# Variants of a minibinder against an SMI1/KNR4 family protein

The binder covered a largely helical surface of its target, an SMI1/KNR4 family protein from Cytophagales. This surface runs from a tryptophan and tyrosine pair, past several charged side chains, to a second tryptophan among valines. All structures and outcomes described here came from computational prediction, and none was measured.

Target sequence: MRAPLEPEVTALFLKITETGDLEPEDEICKRVLSIHDHWLSEEEARFMLSFSTLRSWPDYRHYLKEEDKFVVLFSALFQEGDIFYFEHSDDTVVPLESWQQLVARTTTGLREKQHFLFYVRRFRLLLVSAYDLNVAVYFLAPQHQAAFADRAQKCRLHLL

Starting binder, 93 residues: SNKGLDFSEPGRRFALTLFRLASTIEHFGDPDDPDVKEALRLASQAIASKNPRKKSESVVKLLEEIREIIKSNPDFSEEFKNEVFEVLDELLA

Predicted complex (target, then binder):
């Protein structure tokens, strides 16, 4: 039997869904998981491609290669421990039951069709899909930041 | 423990490529074309199979049906056909 979900997780997801973010707190550090190793300049950001606007086959293939980095990372996290997701239809937080479910929700969120909100129990962190192949990361336990950053780097993702 | 699938690289790649097949047909196909709808239905069926990480006889049959549907439609561009065939070739290799 899976251990019960930590009670604060549901409240944090509800805040994020209602306001788009979390209030700054000393205990909750926000970082961004990105395909870029730096914050984009205004000029660089102008040329970002989103999934819904991809017109050419080379751009589509390039986008999918970048998307796969997140799928590989999240799949490794799922193999190592429990991941929970926010179910938008009834505002509940439930465990992911399968790899197919993980991939479908990950890609739906990265493609900006419906945000995913995941709680990764091993690292006590929240993953929230954002725009332009970015994922917001909220660390509920700051001691796990370095280990998570190392895992992301092995997938060629950068924690900014 | 294993949460339904073998996460070894080959099995993960096969399953990811199934999702890519569905994505490619959906993104570039005409949503009102009945052959696009049927190809997507078959792709979804392959993704939902008991062991989508492995190329089973039933999954191969679904993939070959998709190929025939895409091949047979004279309204599909050669570029669309070739891109879908490239993904199918990877799956069937």
């Amino acid at each position: 039997m899976r251990a019960p979900l930590e009670p604060e997780v549901t409240a944090l997801f509800l805040k994020i869904t209602e306001t788009g973010d979390l209030e700054p707190e000393d205990e909750i550090c926000k970082r961004v998981l990105s395909i870029h190793d730096h914050w984009l300049s205004e000029e660089e950001a102008r040329f970002m491609l989103s999934f819904s606007t991809l017109r050419s086959w080379p751009d589509y293939r390039h986008y999918l290669k970048e998307e796969d980095k997140f799928v590989v990372l999240f799949s490794a996290l799922f193999q190592e421990g429990d991941i929970f997701y926010f179910e938008h239809s009834d505002d509940t937080v439930v465990p992911l039951e399968s790899w197919q479910q993980l991939v479908a929700r990950t890609t739906t969120g990265l493609r900006e069709k419906q945000h995913f909100l995941f709680y990764v129990r091993r690292f006590r962190l929240l993953l929230v899909s954002a725009y332009d192949l970015n994922v917001a990361v909220y660390f509920l336990a700051p001691q796990h930041q370095a280990a998570f950053a190392d895992r992301a780097q092995k997938c060629r993702l950068h924690l900014l | 423990s294993n949460k339904g699938l073998d996460f070894s690289e080959p099995g993960r790649r096969f399953a990811l490529t199934l999702f890519r097949l569905a994505s490619t047909i959906e993104h570039f196909g005409d949503p009102d074309d009945p052959d696009v709808k049927e190809a997507l239905r078959l792709a979804s069926q392959a993704i939902a199979s008991k062991n989508p990480r492995k190329k089973s006889e039933s999954v191969v049959k679904l993939l070959e049906e998709i190929r025939e549907i895409i091949k047979s439609n004279p309204d599909f561009s050669e570029e669309f056909k070739n891109e879908v065939f490239e993904v199918l070739d990877e799956l069937l290799a």

The binder's first helix made most of the initial contacts, reaching from target Trp99 to target Trp57 and Tyr60. Its fourth helix also met target Trp57, along with Arg61. Each design was built on the best design so far and compared with it.

1. E79L was expected to reduce affinity. Glu79, in the binder's fourth helix, had rested against target Trp57 and hydrogen-bonded to it. Leucine cannot accept a hydrogen bond from the indole, which may have mattered, but the variant could not be placed reliably on the target. The starting design was retained.

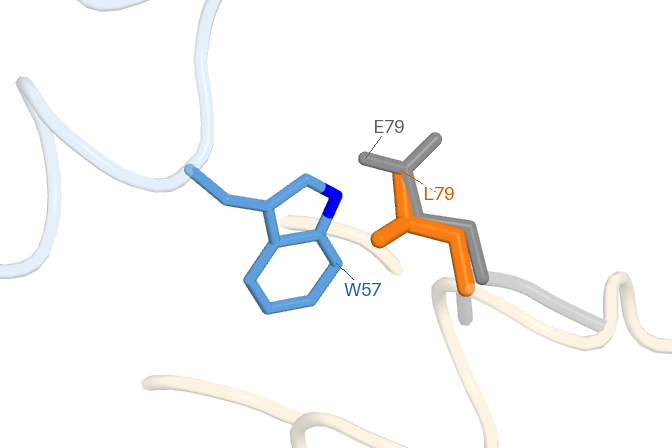
E79L beside target Trp57, with the old side chain in gray, the new one in orange and the target in blue. The close-ups each come from a single predicted structure, whose polar contacts are dashed; the description keeps to bonds found in a majority of the models.

2. T24I underperformed in silico. In the first helix, Thr24 had touched target Trp57 and Tyr60 and hydrogen-bonded to Tyr60 through both side chain and backbone. Isoleucine is similarly branched but larger and without a hydroxyl, so lost bonding or crowding was a plausible cause. Its own contacts were uncertain, and Thr24 stayed.

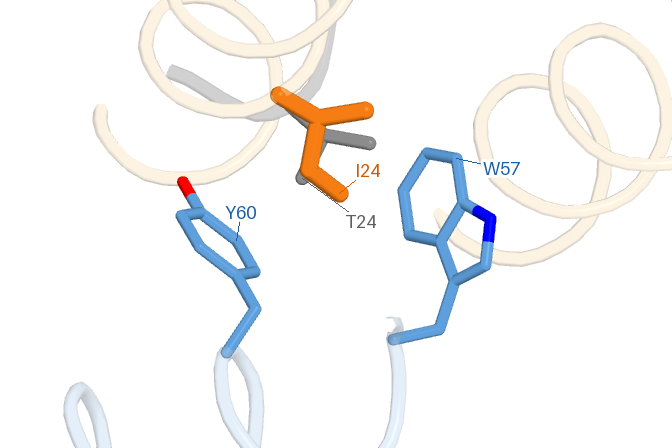
T24I with target Trp57 and Tyr60.

3. F7M left predicted affinity about the same. Phe7, in the binder's opening loop, had no consistent partner, whereas methionine leaned on target Gln79. A flexible, nonpolar side chain meeting a polar one apparently added little, and the mutation was not kept.

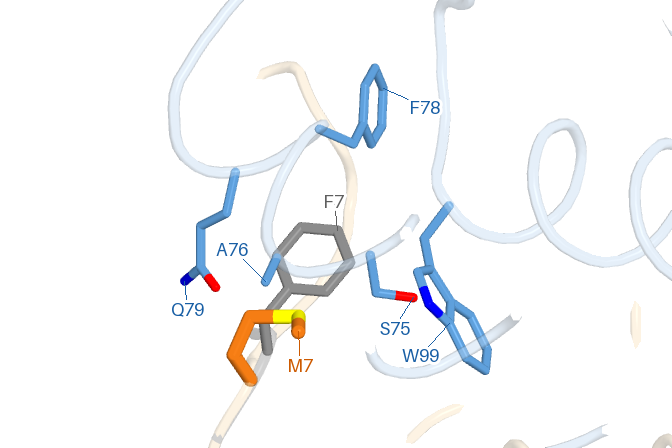
F7M among target Ser75, Ala76, Phe78, Gln79 and Trp99.

4. E83Q was computed to be highly favorable. Glu83, in the fourth helix, had lain against target Trp57 and formed a salt bridge with Arg61; glutamine kept only the ring contact. Elsewhere, binder Phe7 met target Ser75, and binder Ser23 and Glu86 gained hydrogen bonds to target Tyr60 and Trp57, respectively. Binder Glu79 left target Trp57, and binder Arg12 left target Trp99. Removing a charge from this acidic helix may have let the interface settle differently, outweighing the lost salt bridge. This became the best design so far.

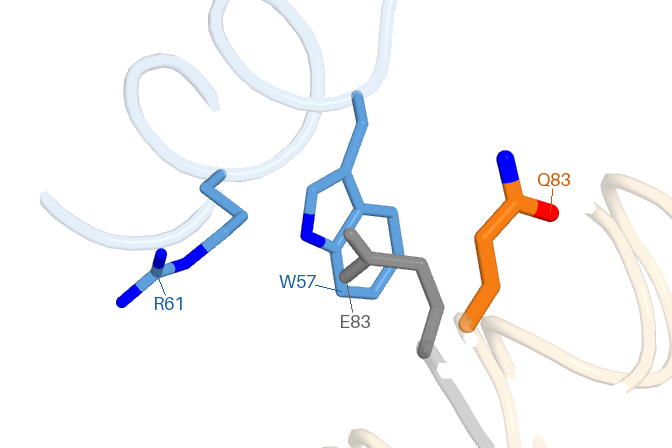
E83Q with target Trp57 and Arg61.

5. With F7W, S23Y and T24Y together, predicted affinity was far lower. Loop residue Phe7 had touched target Ser75 and Trp99. In the first helix, Ser23 had hydrogen-bonded to target Tyr60 and Arg111, and Thr24 to Tyr60. Large rings probably fitted poorly where small polar groups had been, but no dependable binding arrangement emerged and no single mutation could be blamed. All three were dropped.

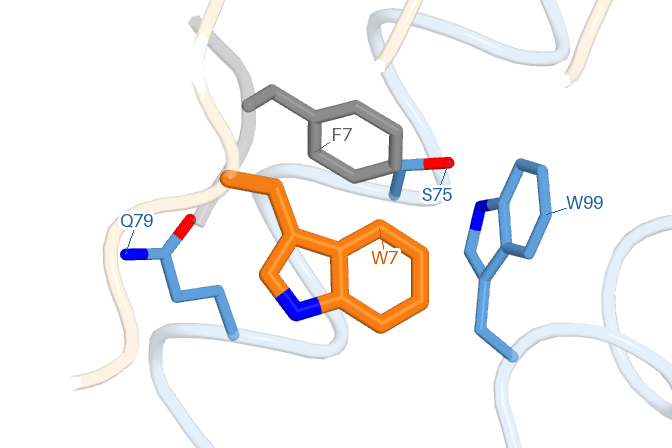
F7W, overlaid on the earlier design's pose, with target Ser75, Gln79 and Trp99.

6. F28Y underperformed by a wide margin in silico. Phe28, in the first helix, had nestled against target Trp57 and Tyr60. Tyrosine adds only a hydroxyl, which may have lacked room or a bonding partner among these rings, although the variant's placement was too uncertain to tell. Phe28 was retained.

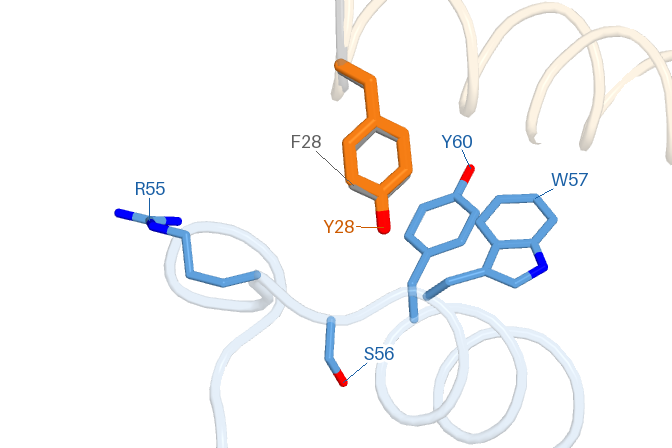
F28Y, overlaid on the earlier design's pose, with target Arg55, Ser56, Trp57 and Tyr60.

7. F28M was expected to reduce affinity greatly. Methionine is hydrophobic but lacks the flat face that Phe28 presented to target Trp57 and Tyr60, and its contacts could not be established. Together with the tyrosine result, this suggested a need for a side chain both aromatic and nonpolar. The mutation was discarded.

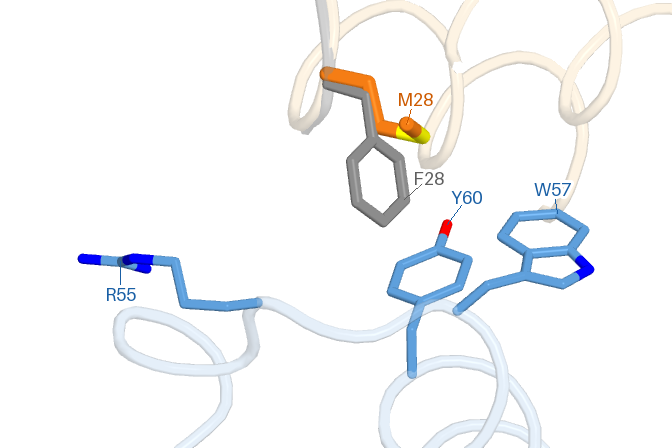
F28M, overlaid on the earlier design's pose, with target Arg55, Trp57 and Tyr60.

8. S1N was computed to be roughly neutral. Ser1, at the binder's amino terminus, had only grazed target Gln79, and asparagine found no lasting partner. With little to lose and nothing gained, Ser1 stayed.

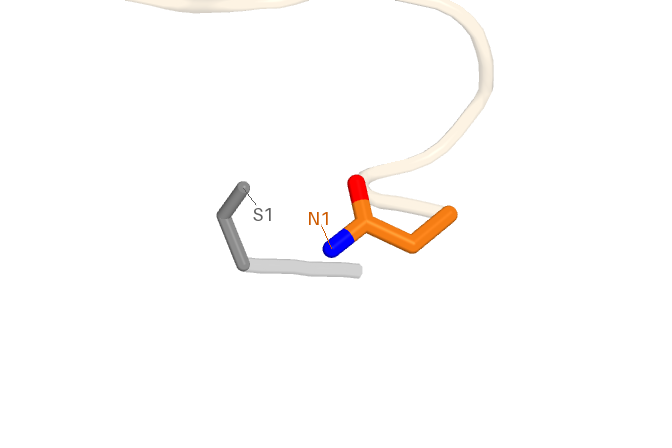
S1N, with the old binder overlaid on the new pose and no target residue near enough to draw.

9. T24W, H27F and E86M together were computed to be strongly unfavorable. Each removed a hydrogen-bonding side chain. In the first helix, Thr24 had bonded to target Tyr60, and His27 to the backbone of target Leu54 while touching Phe51 and Tyr60. In the fourth, Glu86 had bonded to target Trp57 and paired with Arg61. Those losses or the added bulk could explain the result, but the modelled complex was unreliable and the effects were inseparable. None was kept.

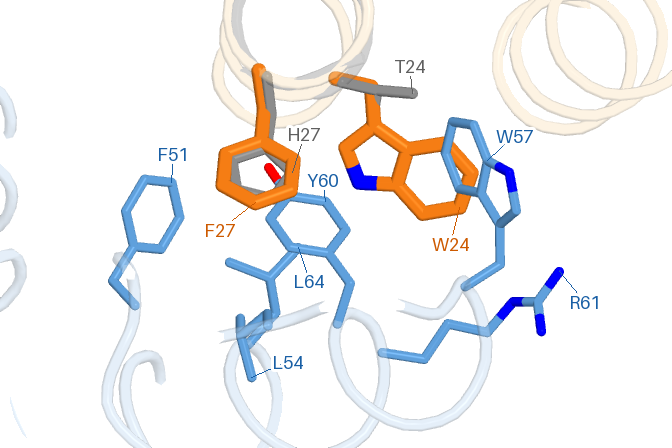
T24W and H27F with target Phe51, Leu54, Trp57, Tyr60, Arg61 and Leu64.

10. S1R made no appreciable difference to predicted affinity. Arginine exchanged serine's faint contact with target Gln79 for a salt bridge to target Asp82. Ion pairs at a mobile chain end often contribute little because water competes for both charges, which may have applied here. Ser1 again remained.

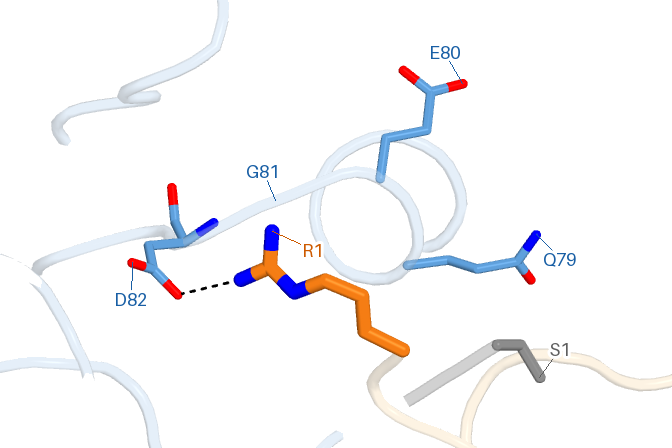
S1R, with the old binder overlaid on the new pose, near target Gln79, Glu80, Gly81 and Asp82.

11. S23D gave much lower predicted affinity. Serine's hydroxyl had bonded to target Tyr60 and Arg111. Aspartate formed a salt bridge with Arg111 and held Tyr60 through the binder backbone, but it also sat close to target Glu67. Repulsion between the acids probably outweighed both the new bridge and an added contact between binder Leu16 and target Val71. Ser23 was retained.

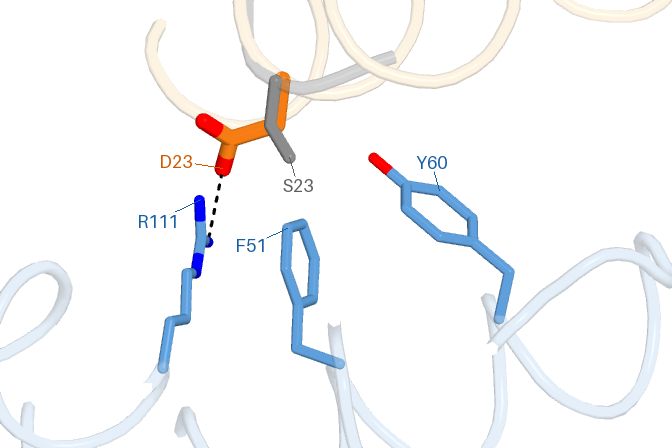
S23D with target Phe51, Tyr60 and Arg111.

12. Q83R outperformed the best design so far in silico. Arginine preserved the contact with target Trp57 and reached the backbone of target Arg55 with a hydrogen bond, while binder Val87 also came against Trp57. The progression from glutamate through glutamine to arginine suggested that this position preferred a long hydrogen-bond donor to an acid. Arg83 was carried forward.

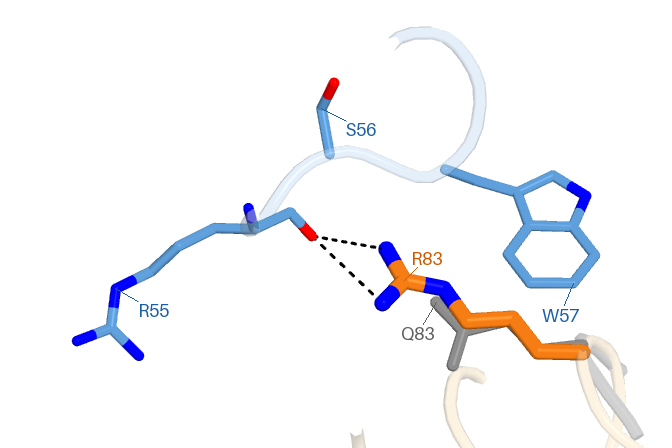
Q83R with target Arg55, Ser56 and Trp57.

13. R20H was expected to enhance affinity. In the first helix, Arg20 had touched target Leu64 and formed a salt bridge with Asp68. Histidine kept both partners, now hydrogen-bonding to Asp68. Binder Leu16 also met target Val71, and binder Glu90 paired with target Arg61. The compact ring may have let both helices seat more closely. His20 was adopted.

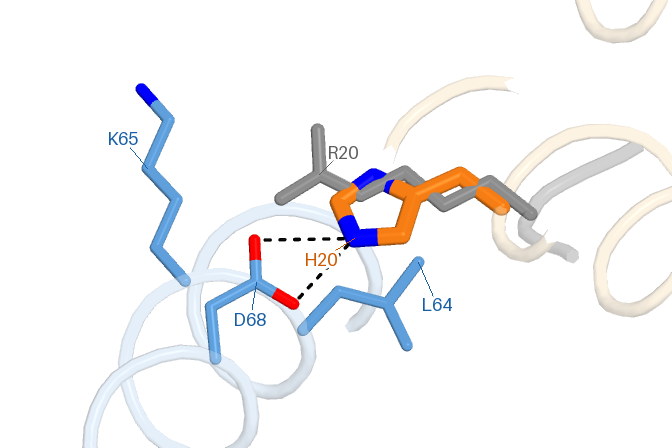
R20H with target Leu64, Lys65 and Asp68.

14. With R12L, A15G and R53L combined, predicted affinity was higher. In the first helix, Leu12 touched target Val72, Ser75 and Trp99, where arginine had reached only Val72, while Gly15 gave up most of alanine's contact with Trp99. In a loop, Leu53 settled against target Trp99, whereas Arg53 had merely brushed Gln79. Binder Ser1 and Asn2 also engaged the target from Glu97 to Trp99. Nonpolar side chains plausibly suited this hydrophobic patch better than arginines, though no mutation could be credited alone. All three were carried forward.

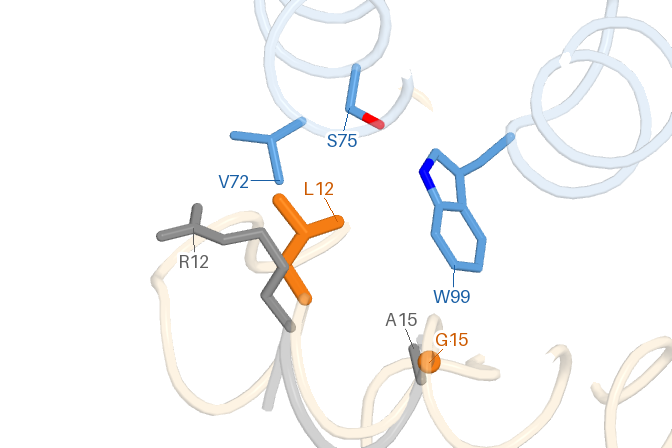
R12L and A15G with target Val72, Ser75 and Trp99.

15. L12P performed about equally in silico. Proline lost leucine's contacts with target Val72, Ser75 and Trp99, and the binder's opening loop lost hydrogen bonds to target Phe78, Glu97 and Gln100. Binder Glu26 gained a salt bridge with target Lys113. The contacts did not readily explain the tie, which suggested that leucine was dispensable here. The mutation was not adopted.

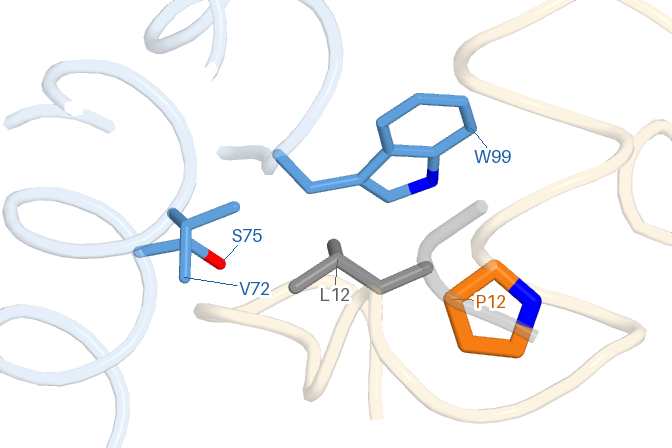
L12P with target Val72, Ser75 and Trp99.

Design 14 was the best overall. It differed from the start by R12L, A15G, R20H, R53L and E83R, with far higher predicted affinity and a confidently modelled interface.

Final sequence: SNKGLDFSEPGLRFGLTLFHLASTIEHFGDPDDPDVKEALRLASQAIASKNPLKKSESVVKLLEEIREIIKSNPDFSEEFKNRVFEVLDELLA

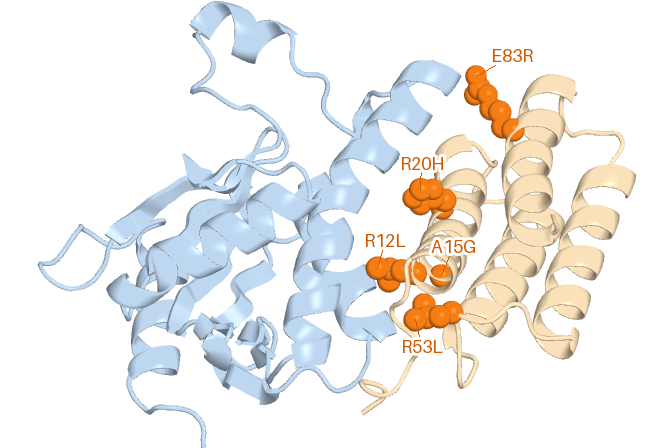
The final complex, with the target in pale blue, the binder in pale orange and side chains that differ from the start as orange spheres.

The predictions favored a binder anchored around target Trp57 and Tyr60. On the binder's first helix, this meant phenylalanine at 28, small hydroxyl-bearing residues at 23 and 24, and histidine at 20 facing target Asp68. His27 bonded to the target backbone, though it was never varied alone. On the fourth helix, arginine was preferred at 83 beside target Trp57, with Glu86 and Glu90 pairing with target Arg61. Around target Trp99, the favored design offered nonpolar side chains at 7, 12, 19, 52 and 53, with some latitude at 7 and 12.

The predictions argued against an acid at binder position 23 or 83, larger nonpolar groups at 24, and tyrosine or methionine at 28. A salt bridge alone was a poor guide: adding one was neutral at position 1 and accompanied a large predicted loss at 23, while the favorable mutations E83Q and R20H each gave one up.